The starting design is a helical minibinder of 82 residues that lies against the protein component of ribonuclease P from a Saprospiraceae bacterium. All structures and binding outcomes here are computed rather than measured.

Target sequence: MADVSHRHKFPATLRLKSKKQIASLFTNKVSVFNHPLLLKYNIEPIDGLPQVAFSVSKKLFKSAVIRNHIKRKMLESYRLEWRDHLIDIGPQKLVVMWIYIGKTDLDYCEIRSGMVKAMKELNRRVLDFEPKKL

Starting binder: GLSFEERLRRLKEAAEREDFDAAEELLDDADFRRQLGELPEEEAVGLAEFLADKGEDDPDYLDALAYYFSAGQIEQAIKAAQ

Here is the predicted structure of the unmutated complex.
């Protein structure tokens, strides 16, 4: 059967891997909160599709199995929602990091709902304050 | 107690020898994290890049860095939800 969900594919090129960009996100004080997620983001002057990282701290969840389960739910939520709900900023690239800050391993639907709401808030912030190229 | 500069030196040394448990223990101190947040942006980014580079193949350590560098924002978000 032909792949009818190709818009939901998540190739490795969308995963944020640059140590410099990741470090910049660690220290960036700009964030969006929508339970159970904290979204940190930056705008790079290089054209491209958004790049994403997902984070679940062992400080909050000691079991690696549980942390990986939460990460998979965040990844699945992002894979299904980002094309429809995350803004395309043209000749610039969004770099985003999703940090799970819920106290428990929440249901997939609650994680997905929080992610969509945070994407919408990110869109508003980027549209209002988008850096302009000269 | 240890000075900020001594804690910073110990953090860098722990990361250099890949003792990530020691690095995380230092980062788990709220006063130290507050002082790290007061660093000039270039110094903070340089430190974060150094720490991330030392543990790039350890996703649990990288998750700890994300959590600890974001701790103030996390605390604000939790307080706002109460």
């Amino acid at each position: 059967m032909a792949d009818v969900s190709h818009r939901h594919k998540f190739p490795a090129t969308l995963r944020l891997k640059s140590k410099k960009q990741i470090a910049s996100l660690f220290t960036n004080k700009v964030s969006v909160f929508n339970h159970p997620l904290l979204l940190k983001y930056n705008i790079e002057p290089i054209d491209g599709l958004p790049q994403v990282a997902f984070s679940v701290s062992k400080k909050l969840f000691k079991s690696a199995v549980i942390r990986n389960h939460i990460k998979r739910k965040m990844l699945e939520s992002y894979r299904l929602e980002w094309r429809d709900h995350l803004i395309d900023i043209g000749p610039q690239k969004l770099v985003v990091m999703w940090i799970y800050i819920g106290k428990t391993d929440l249901d997939y639907c609650e994680i997905r709902s929080g992610m969509v709401k945070a994407m919408k808030e990110l869109n508003r912030r980027v549209l209002d304050f988008e850096p302009k190229k000269l | 107690g240890l000075s900020f500069e001594e804690r910073l030196r110990r953090l860098k040394e722990a990361a250099e020898r890949e003792d990530f448990d020691a690095a995380e223990e230092l980062l788990d101190d709220a006063d130290f994290r507050r002082q790290l947040g007061e660093l000039p942006e270039e110094e903070a980014v340089g430190l974060a890049e150094f720490l991330a580079d030392k543990g790039e193949d350890d996703p649990d350590y990288l998750d700890a860095l994300a959590y600890y560098f974001s701790a103030g924002q996390i605390e604000q978000a939790i307080k706002a939800a109460q």

The binder's fifth helix makes most of the contacts. Its Leu65, Ala66 and Phe69 gather around target Phe26, while its Asp63 and Gln73 form hydrogen bonds nearby. Helix 4 rests against the target helix bearing Ala23 and Thr27, and acidic residues on helix 2 pair with lysines in a target loop. Each candidate carries two edits to the reference, meaning the best binder so far.

The first candidate has threonine in place of Arg33 on helix 3 and glutamine in place of Glu41 on helix 4. Neither original residue touches the target steadily. Would it bind more weakly than the reference, or more strongly?

Prediction: Much more weakly, most likely. No reliable binding pose emerges, and the contacts do not explain why.

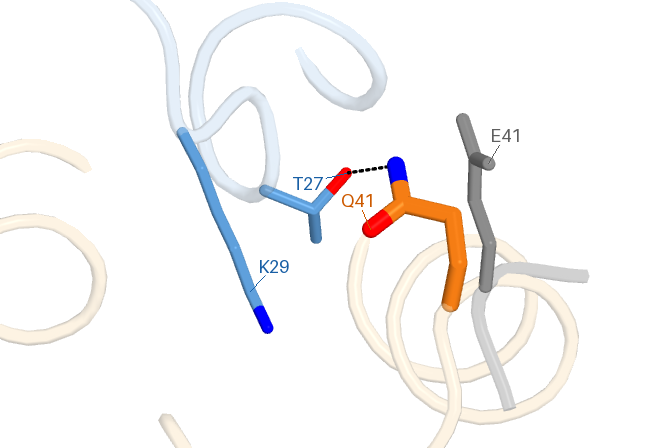
Glutamine (orange) in place of Glu41 (gray), with target Thr27 and Lys29 in blue. Dashes in these pictures mark polar contacts in a single prediction; the description keeps to bonds found in a majority of the models.

Binder Asp28 forms a salt bridge with target Lys59, while binder Asp63 pairs with target Lys71 and hydrogen-bonds to Ser55. Does threonine in place of Asp28, with lysine in place of Asp63, bring stronger binding?

Prediction: No, modelled binding weakens sharply. The binder's placement becomes uncertain, plausibly because two salt bridges are lost and a positive charge now faces a positive surface.

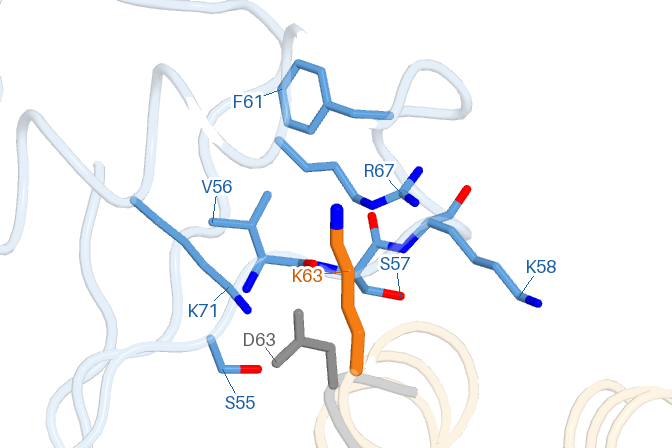
Lysine in place of Asp63, overlaid on the reference pose near target Ser55, Arg67 and Lys71.

Now take alanine in place of Asp63 and leucine in place of Ile74, which rests against target Ile101. Would this swap improve our hit?

Prediction: No, a large setback is expected. The complex has no dependable arrangement. Alanine cannot supply the aspartate's hydrogen bond or salt bridge, though leucine's different branching may also matter.

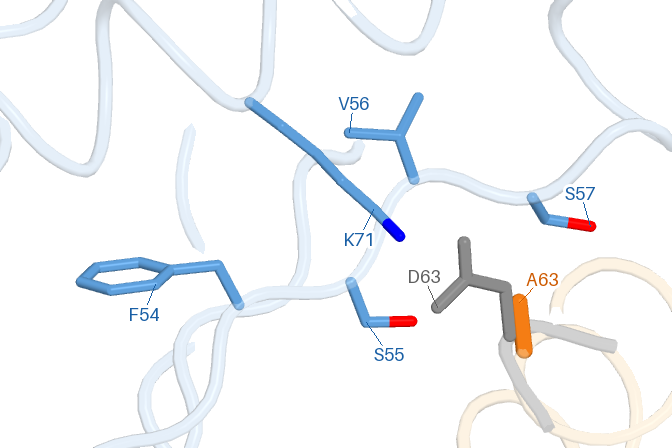
Alanine in place of Asp63, overlaid on the reference pose near target Ser55, Val56 and Lys71.

On helix 5, Leu62 grazes target Phe26 and Ala77 sits against target Phe33. Threonine in place of Leu62 and glutamate in place of Ala77: good idea or bad for binding?

Prediction: Bad idea; computed binding drops. Both new residues keep those contacts, but the pose shifts, and binder Ala44 leaves target Thr27 while binder Ser70 loses its hydrogen bond to target Lys40. A longer, charged side chain beside the aromatic ring may be displacing the binder.

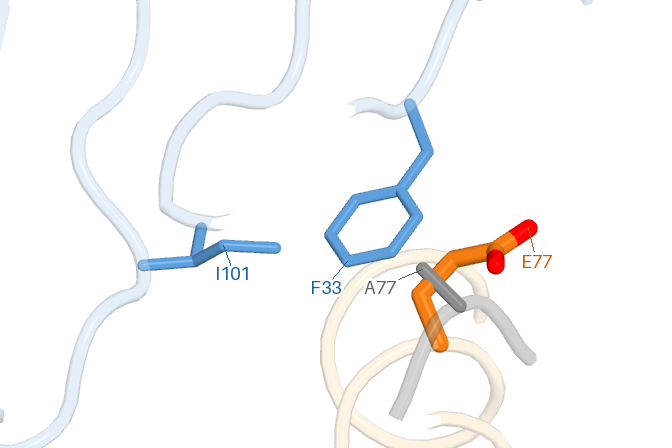
Glutamate in place of Ala77, with target Phe33 and Ile101.

Binder Val45 brushes target Ala23 and Thr27, and binder Tyr67 lies across target Ser57, Lys59 and Leu60. With isoleucine in place of Val45 and leucine in place of Tyr67, would binding be weaker or stronger?

Prediction: Far weaker, most likely. No convincing pose is found. Leucine probably covers that loop less well than a broad aromatic ring, but its effect cannot be separated from the isoleucine's.

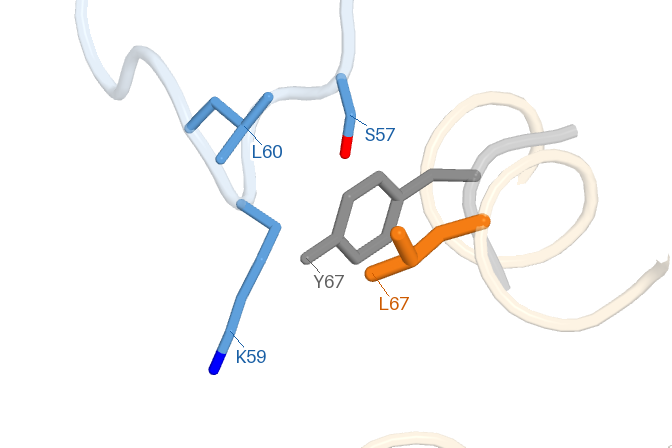
Leucine in place of Tyr67, overlaid on the reference pose near target Ser57, Lys59 and Leu60.

Binder Asp21 just reaches target Lys58, and binder Leu65 leans on target Phe26. Does tryptophan in place of Asp21, with tyrosine in place of Leu65, strengthen binding?

Prediction: No, predicted binding weakens greatly. The binder cannot be placed with confidence. Both edits add bulk, and tyrosine may crowd the cluster around target Phe26.

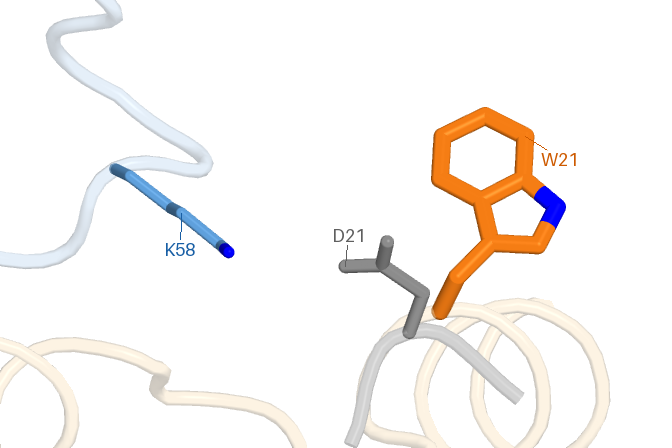
Tryptophan in place of Asp21, overlaid on the reference pose near target Lys58.

Binder Glu24 makes a salt bridge with target Lys58, while binder Asp53 lightly touches target Lys19. Would glutamine in place of both Glu24 and Asp53 improve our hit?

Prediction: No, a major computed setback. The pose is uncertain. Glutamine is polar but neutral, so the binder presumably loses some attraction to this lysine-rich surface.

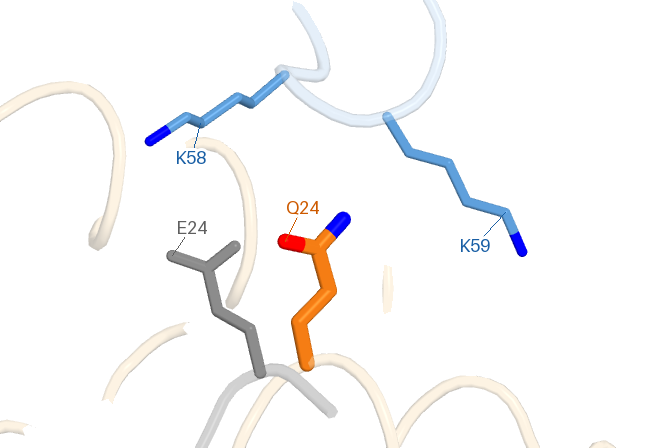
Glutamine in place of Glu24, with target Lys58 and Lys59.

Binder Gln73 hydrogen-bonds to the target's Ser31, Lys40 and the backbone of Asn28 and Lys29. Asparagine in place of Gln73, plus valine in place of Ala77 beside target Phe33: good idea or bad?

Prediction: Bad idea; expected affinity falls steeply. No trustworthy complex results. Asparagine, one carbon shorter, may not reach those partners, and branched valine is less suited to a helix than alanine.

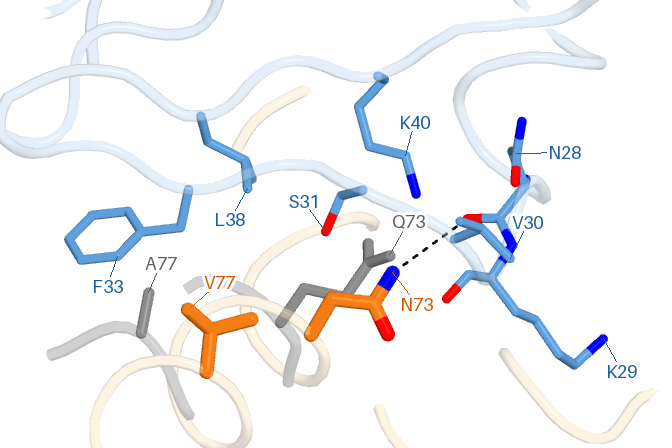
Asparagine in place of Gln73 and valine in place of Ala77, with target Lys29, Ser31, Phe33 and Lys40.

Consider isoleucine in place of Leu36 on helix 3, with glutamine in place of Glu41. Neither old residue has a lasting target contact. Would this candidate bind more weakly or more strongly?

Prediction: More strongly, most likely, and it becomes the reference. Binder Gln41 now hydrogen-bonds to target Thr27, while Ile36 makes no steady contact. The new bond may help, but the same glutamine fares badly alongside threonine in place of Arg33, so the accompanying edit appears to matter.

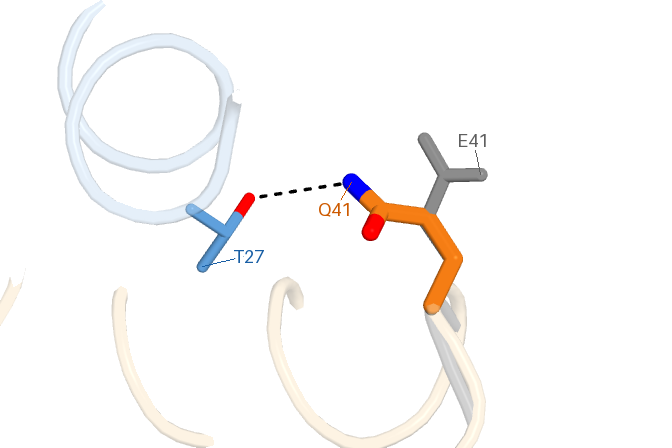
Glutamine in place of Glu41, with target Thr27.

Binder Glu24 still pairs with target Lys58, and binder Gln73 keeps its hydrogen bonds around target Lys29. Does phenylalanine in place of Glu24, with isoleucine in place of Gln73, bring stronger binding?

Prediction: No, modelled binding is far weaker. The pose is unresolved, probably because neither hydrophobic side chain can replace the polar interactions removed.

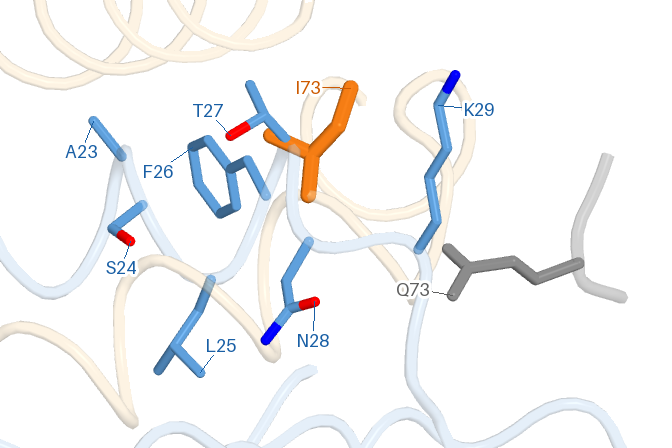
Isoleucine in place of Gln73, overlaid on the reference pose near target Phe26, Asn28 and Lys29.

Binder Phe69 presses against target Phe26 and Thr27, and binder Ala77 meets target Phe33. Would glutamine in place of Phe69 and glutamate in place of Ala77 improve our hit?

Prediction: No, a severe setback is predicted. No clear binding mode appears. Both edits set polar groups against aromatic target residues, which likely spoils the hydrophobic fit.

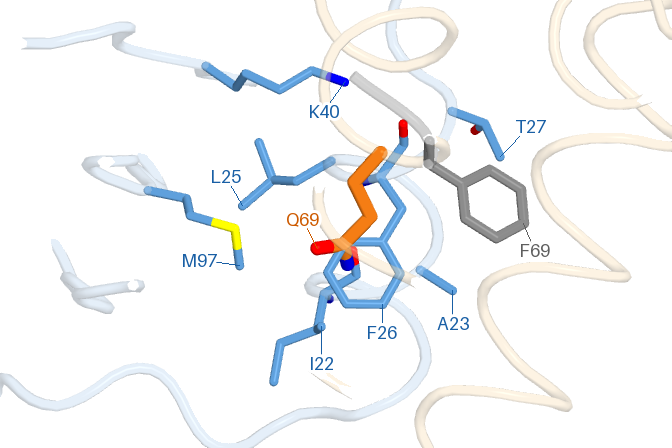
Glutamine in place of Phe69, overlaid on the reference pose near target Phe26, Thr27 and Met97.

On helix 2, Glu24 and Asp28 pair with target Lys58 and Lys59. Arginine in place of Glu24 and asparagine in place of Asp28: good idea or bad?

Prediction: Bad idea; computed binding drops a long way. The placement is unreliable. Reversing one charge and removing the other probably turns attraction to this loop into repulsion.

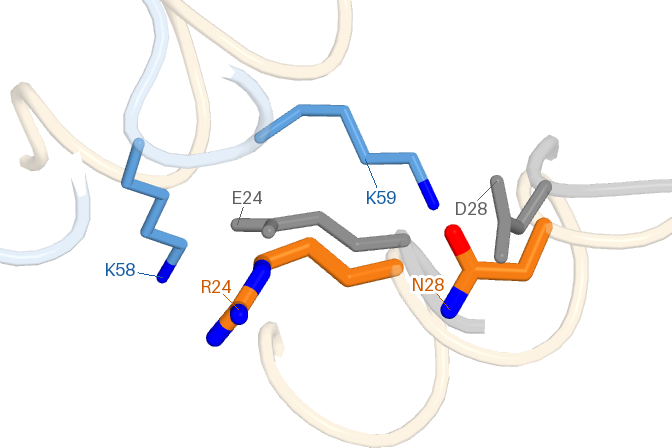
Arginine in place of Glu24 and asparagine in place of Asp28, overlaid on the reference pose near target Lys58 and Lys59.

Binder Asp63 engages target Ser55, Val56 and Lys71, while binder Ile74 contacts target Ile101. With glutamine in place of Asp63 and phenylalanine in place of Ile74, would binding be weaker or stronger?

Prediction: Much weaker, most likely. The binder finds no well-defined position. Like lysine and alanine before it, glutamine lacks the aspartate's negative charge, a plausible common cause, although each comes with a second edit.

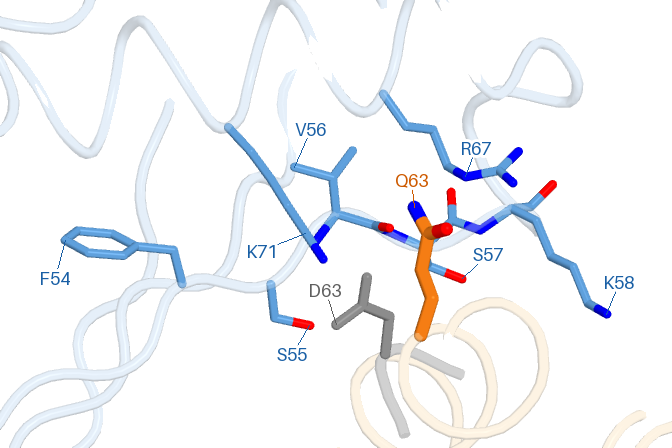
Glutamine in place of Asp63, overlaid on the reference pose near target Ser55, Arg67 and Lys71.

Glu56, in a binder loop, forms a salt bridge with target Lys19, as binder Glu24 does with target Lys58. Does aspartate in place of Glu24, with phenylalanine in place of Glu56, strengthen binding?

Prediction: No, binding is expected to weaken greatly. The complex is poorly defined. Aspartate keeps the charge but may lack the reach, and phenylalanine cannot form a salt bridge at all.

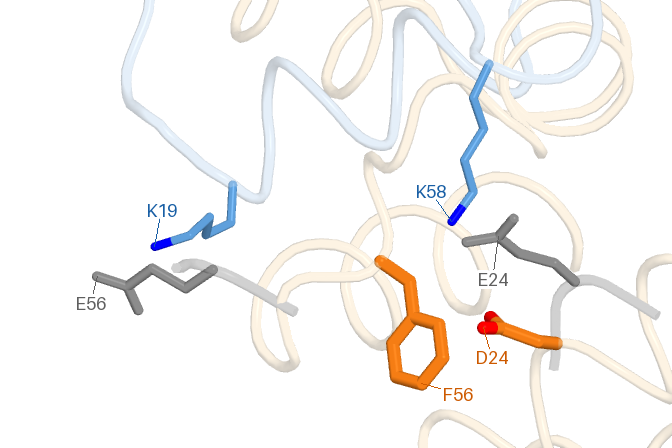
Aspartate in place of Glu24 and phenylalanine in place of Glu56, overlaid on the reference pose near target Lys19 and Lys58.

Binder Gln73 has polar partners including target Ser31 and Lys40, while binder Ala81 only skims target Phe33. Would alanine in place of Gln73 and glutamate in place of Ala81 improve our hit?

Prediction: No, a large predicted setback. No credible pose emerges. Alanine's methyl group cannot make hydrogen bonds, and a charge near the target's aromatic ring may add to the cost.

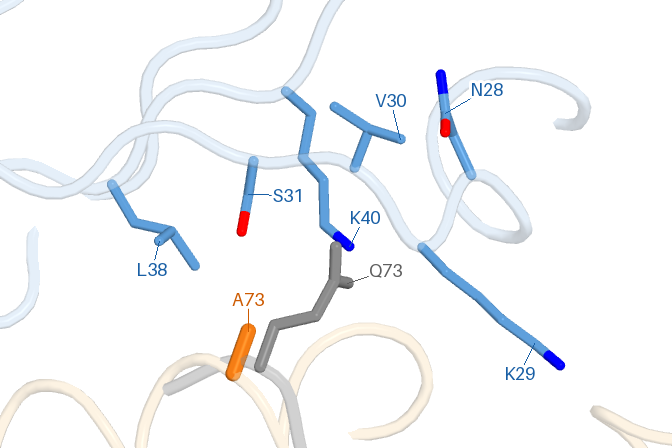
Alanine in place of Gln73, with target Asn28, Lys29, Ser31 and Lys40.

Binder Val45 rests on target Thr27, and binder Gln73 bonds to target Ser31, Lys40 and the nearby loop backbone. Glutamate in place of both Val45 and Gln73: good idea or bad?

Prediction: Good idea; computed affinity rises, and both edits join the reference. Binder Glu45 keeps the contact with target Thr27, while Glu73 trades the glutamine's hydrogen bonds for a salt bridge with target Lys40. Unlike asparagine, isoleucine or alanine, glutamate preserves glutamine's reach and adds a complementary charge. That may explain the gain, though Glu45 could contribute too.

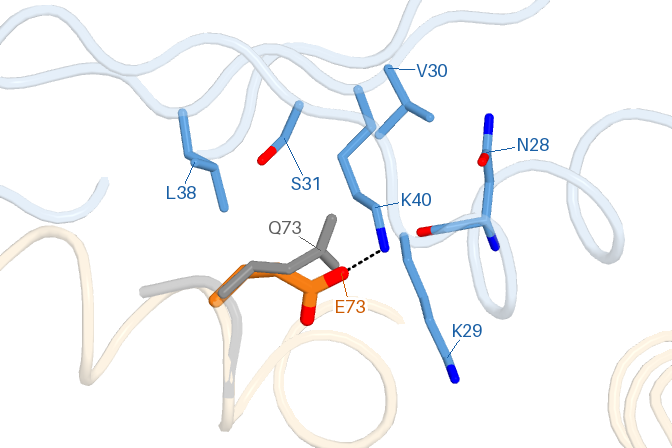
Glutamate in place of Gln73, with target Lys29, Ser31 and Lys40.

Binder Ala66 nestles against target Phe26, and its neighbour Tyr67 spans target Ser57, Lys59 and Leu60. With glycine in place of Ala66 and isoleucine in place of Tyr67, would binding be weaker or stronger?

Prediction: Far weaker, most likely. Gly66 only grazes target Phe26 and Ile99, and Ile67 retains just target Ser57, although binder Asp60 gains contact with target Lys58. Thinner packing is the likely cause, and glycine may also loosen the helix.

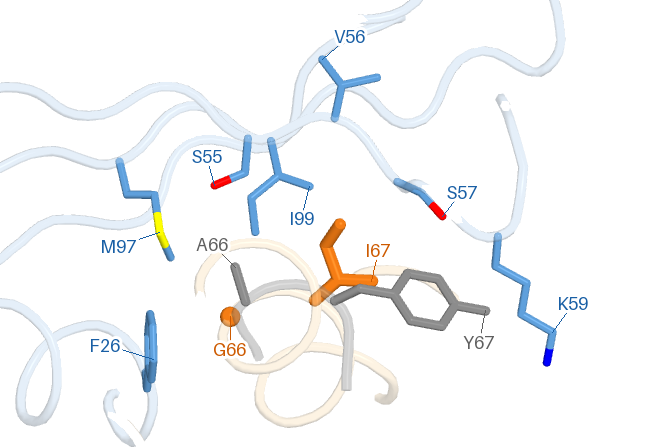
Glycine in place of Ala66 and isoleucine in place of Tyr67, with target Phe26, Ser57, Lys59 and Ile99.

On helix 5, Ser70 has only slight contact with target Lys40 and Ile99, as does Ile78 with target Ile101. Does alanine in place of Ser70, with arginine in place of Ile78, bring stronger binding?

Prediction: Yes, stronger binding is predicted, and this candidate becomes the reference. Arg78 hydrogen-bonds to the backbone of target Ile101 and lies against target Lys103 despite their like charges. Ala70 brushes target Leu38 and Ile99, and binder Glu73 gains a hydrogen bond to target Ser31. Arginine's reach and alanine's preference for helices may both help.

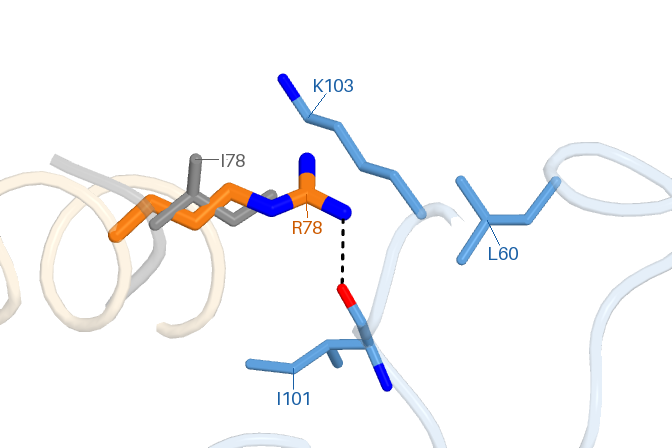
Arginine in place of Ile78, with target Leu60, Ile101 and Lys103.

Binder Ala66 contacts target Phe26, and binder Arg78 reaches target Ile101 and Lys103. Would tryptophan in place of Ala66 and tyrosine in place of Arg78 improve our hit?

Prediction: No, a setback is expected. Trp66 meets target Ile22, Phe26 and Met97, and Tyr78 keeps the backbone hydrogen bond to target Ile101. However, binder Gln41 and Asp63 lose hydrogen bonds to target Thr27 and Val56 respectively, and binder Ala48 leaves target Phe26. The larger rings may win local contact at the expense of the fit elsewhere.

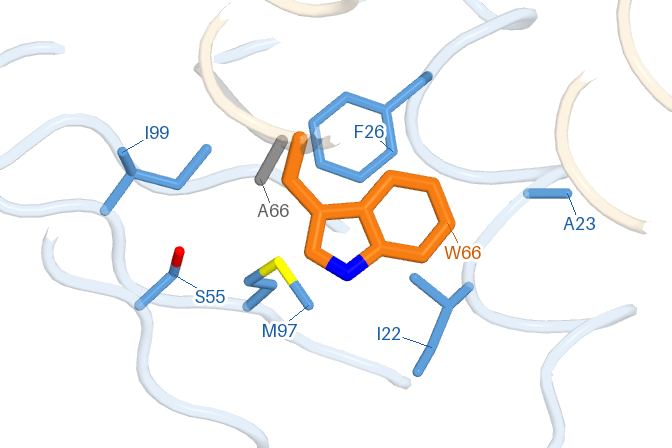
Tryptophan in place of Ala66, with target Ile22, Phe26 and Met97.

The best design overall carries Ile36, Gln41, Glu45, Ala70, Glu73 and Arg78. It is predicted to bind far better than the starting design, with a confidently modelled interface.

Final binder: GLSFEERLRRLKEAAEREDFDAAEELLDDADFRRQIGELPQEEAEGLAEFLADKGEDDPDYLDALAYYFAAGEIEQARKAAQ

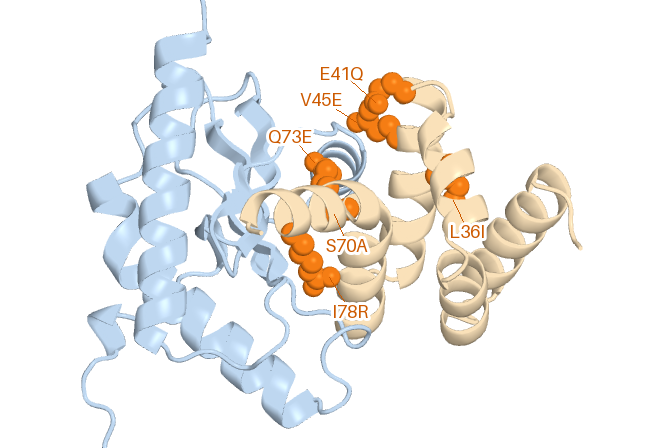
The final complex, with the target pale blue, the binder pale orange and side chains that differ from the start as orange spheres.

Against this target, the predictions favor acidic side chains arranged around a snug hydrophobic centre. Binder Glu24, Asp28, Asp60, Asp63 and Glu73 pair with target Lys58, Lys59, Arg67, Lys71 and Lys40 respectively. Binder Leu65, Ala66 and Phe69 surround target Phe26, the binder's aromatic Tyr67 covers the neighbouring loop, and its Ile74 meets target Ile101. Small alanines at binder positions 77 and 81 appear to suit target Phe33. Long hydrogen-bonding side chains at binder positions 41 and 78 add links to target Thr27 and the Ile101 backbone.

Because the edits come in pairs, each single-position preference remains an inference. Taken together, the predictions advise against neutralizing or reversing the acids that face the target, shortening the side chains at binder positions 24 and 73, removing the aromatic rings at 67 and 69, or adding bulk beside target Phe26.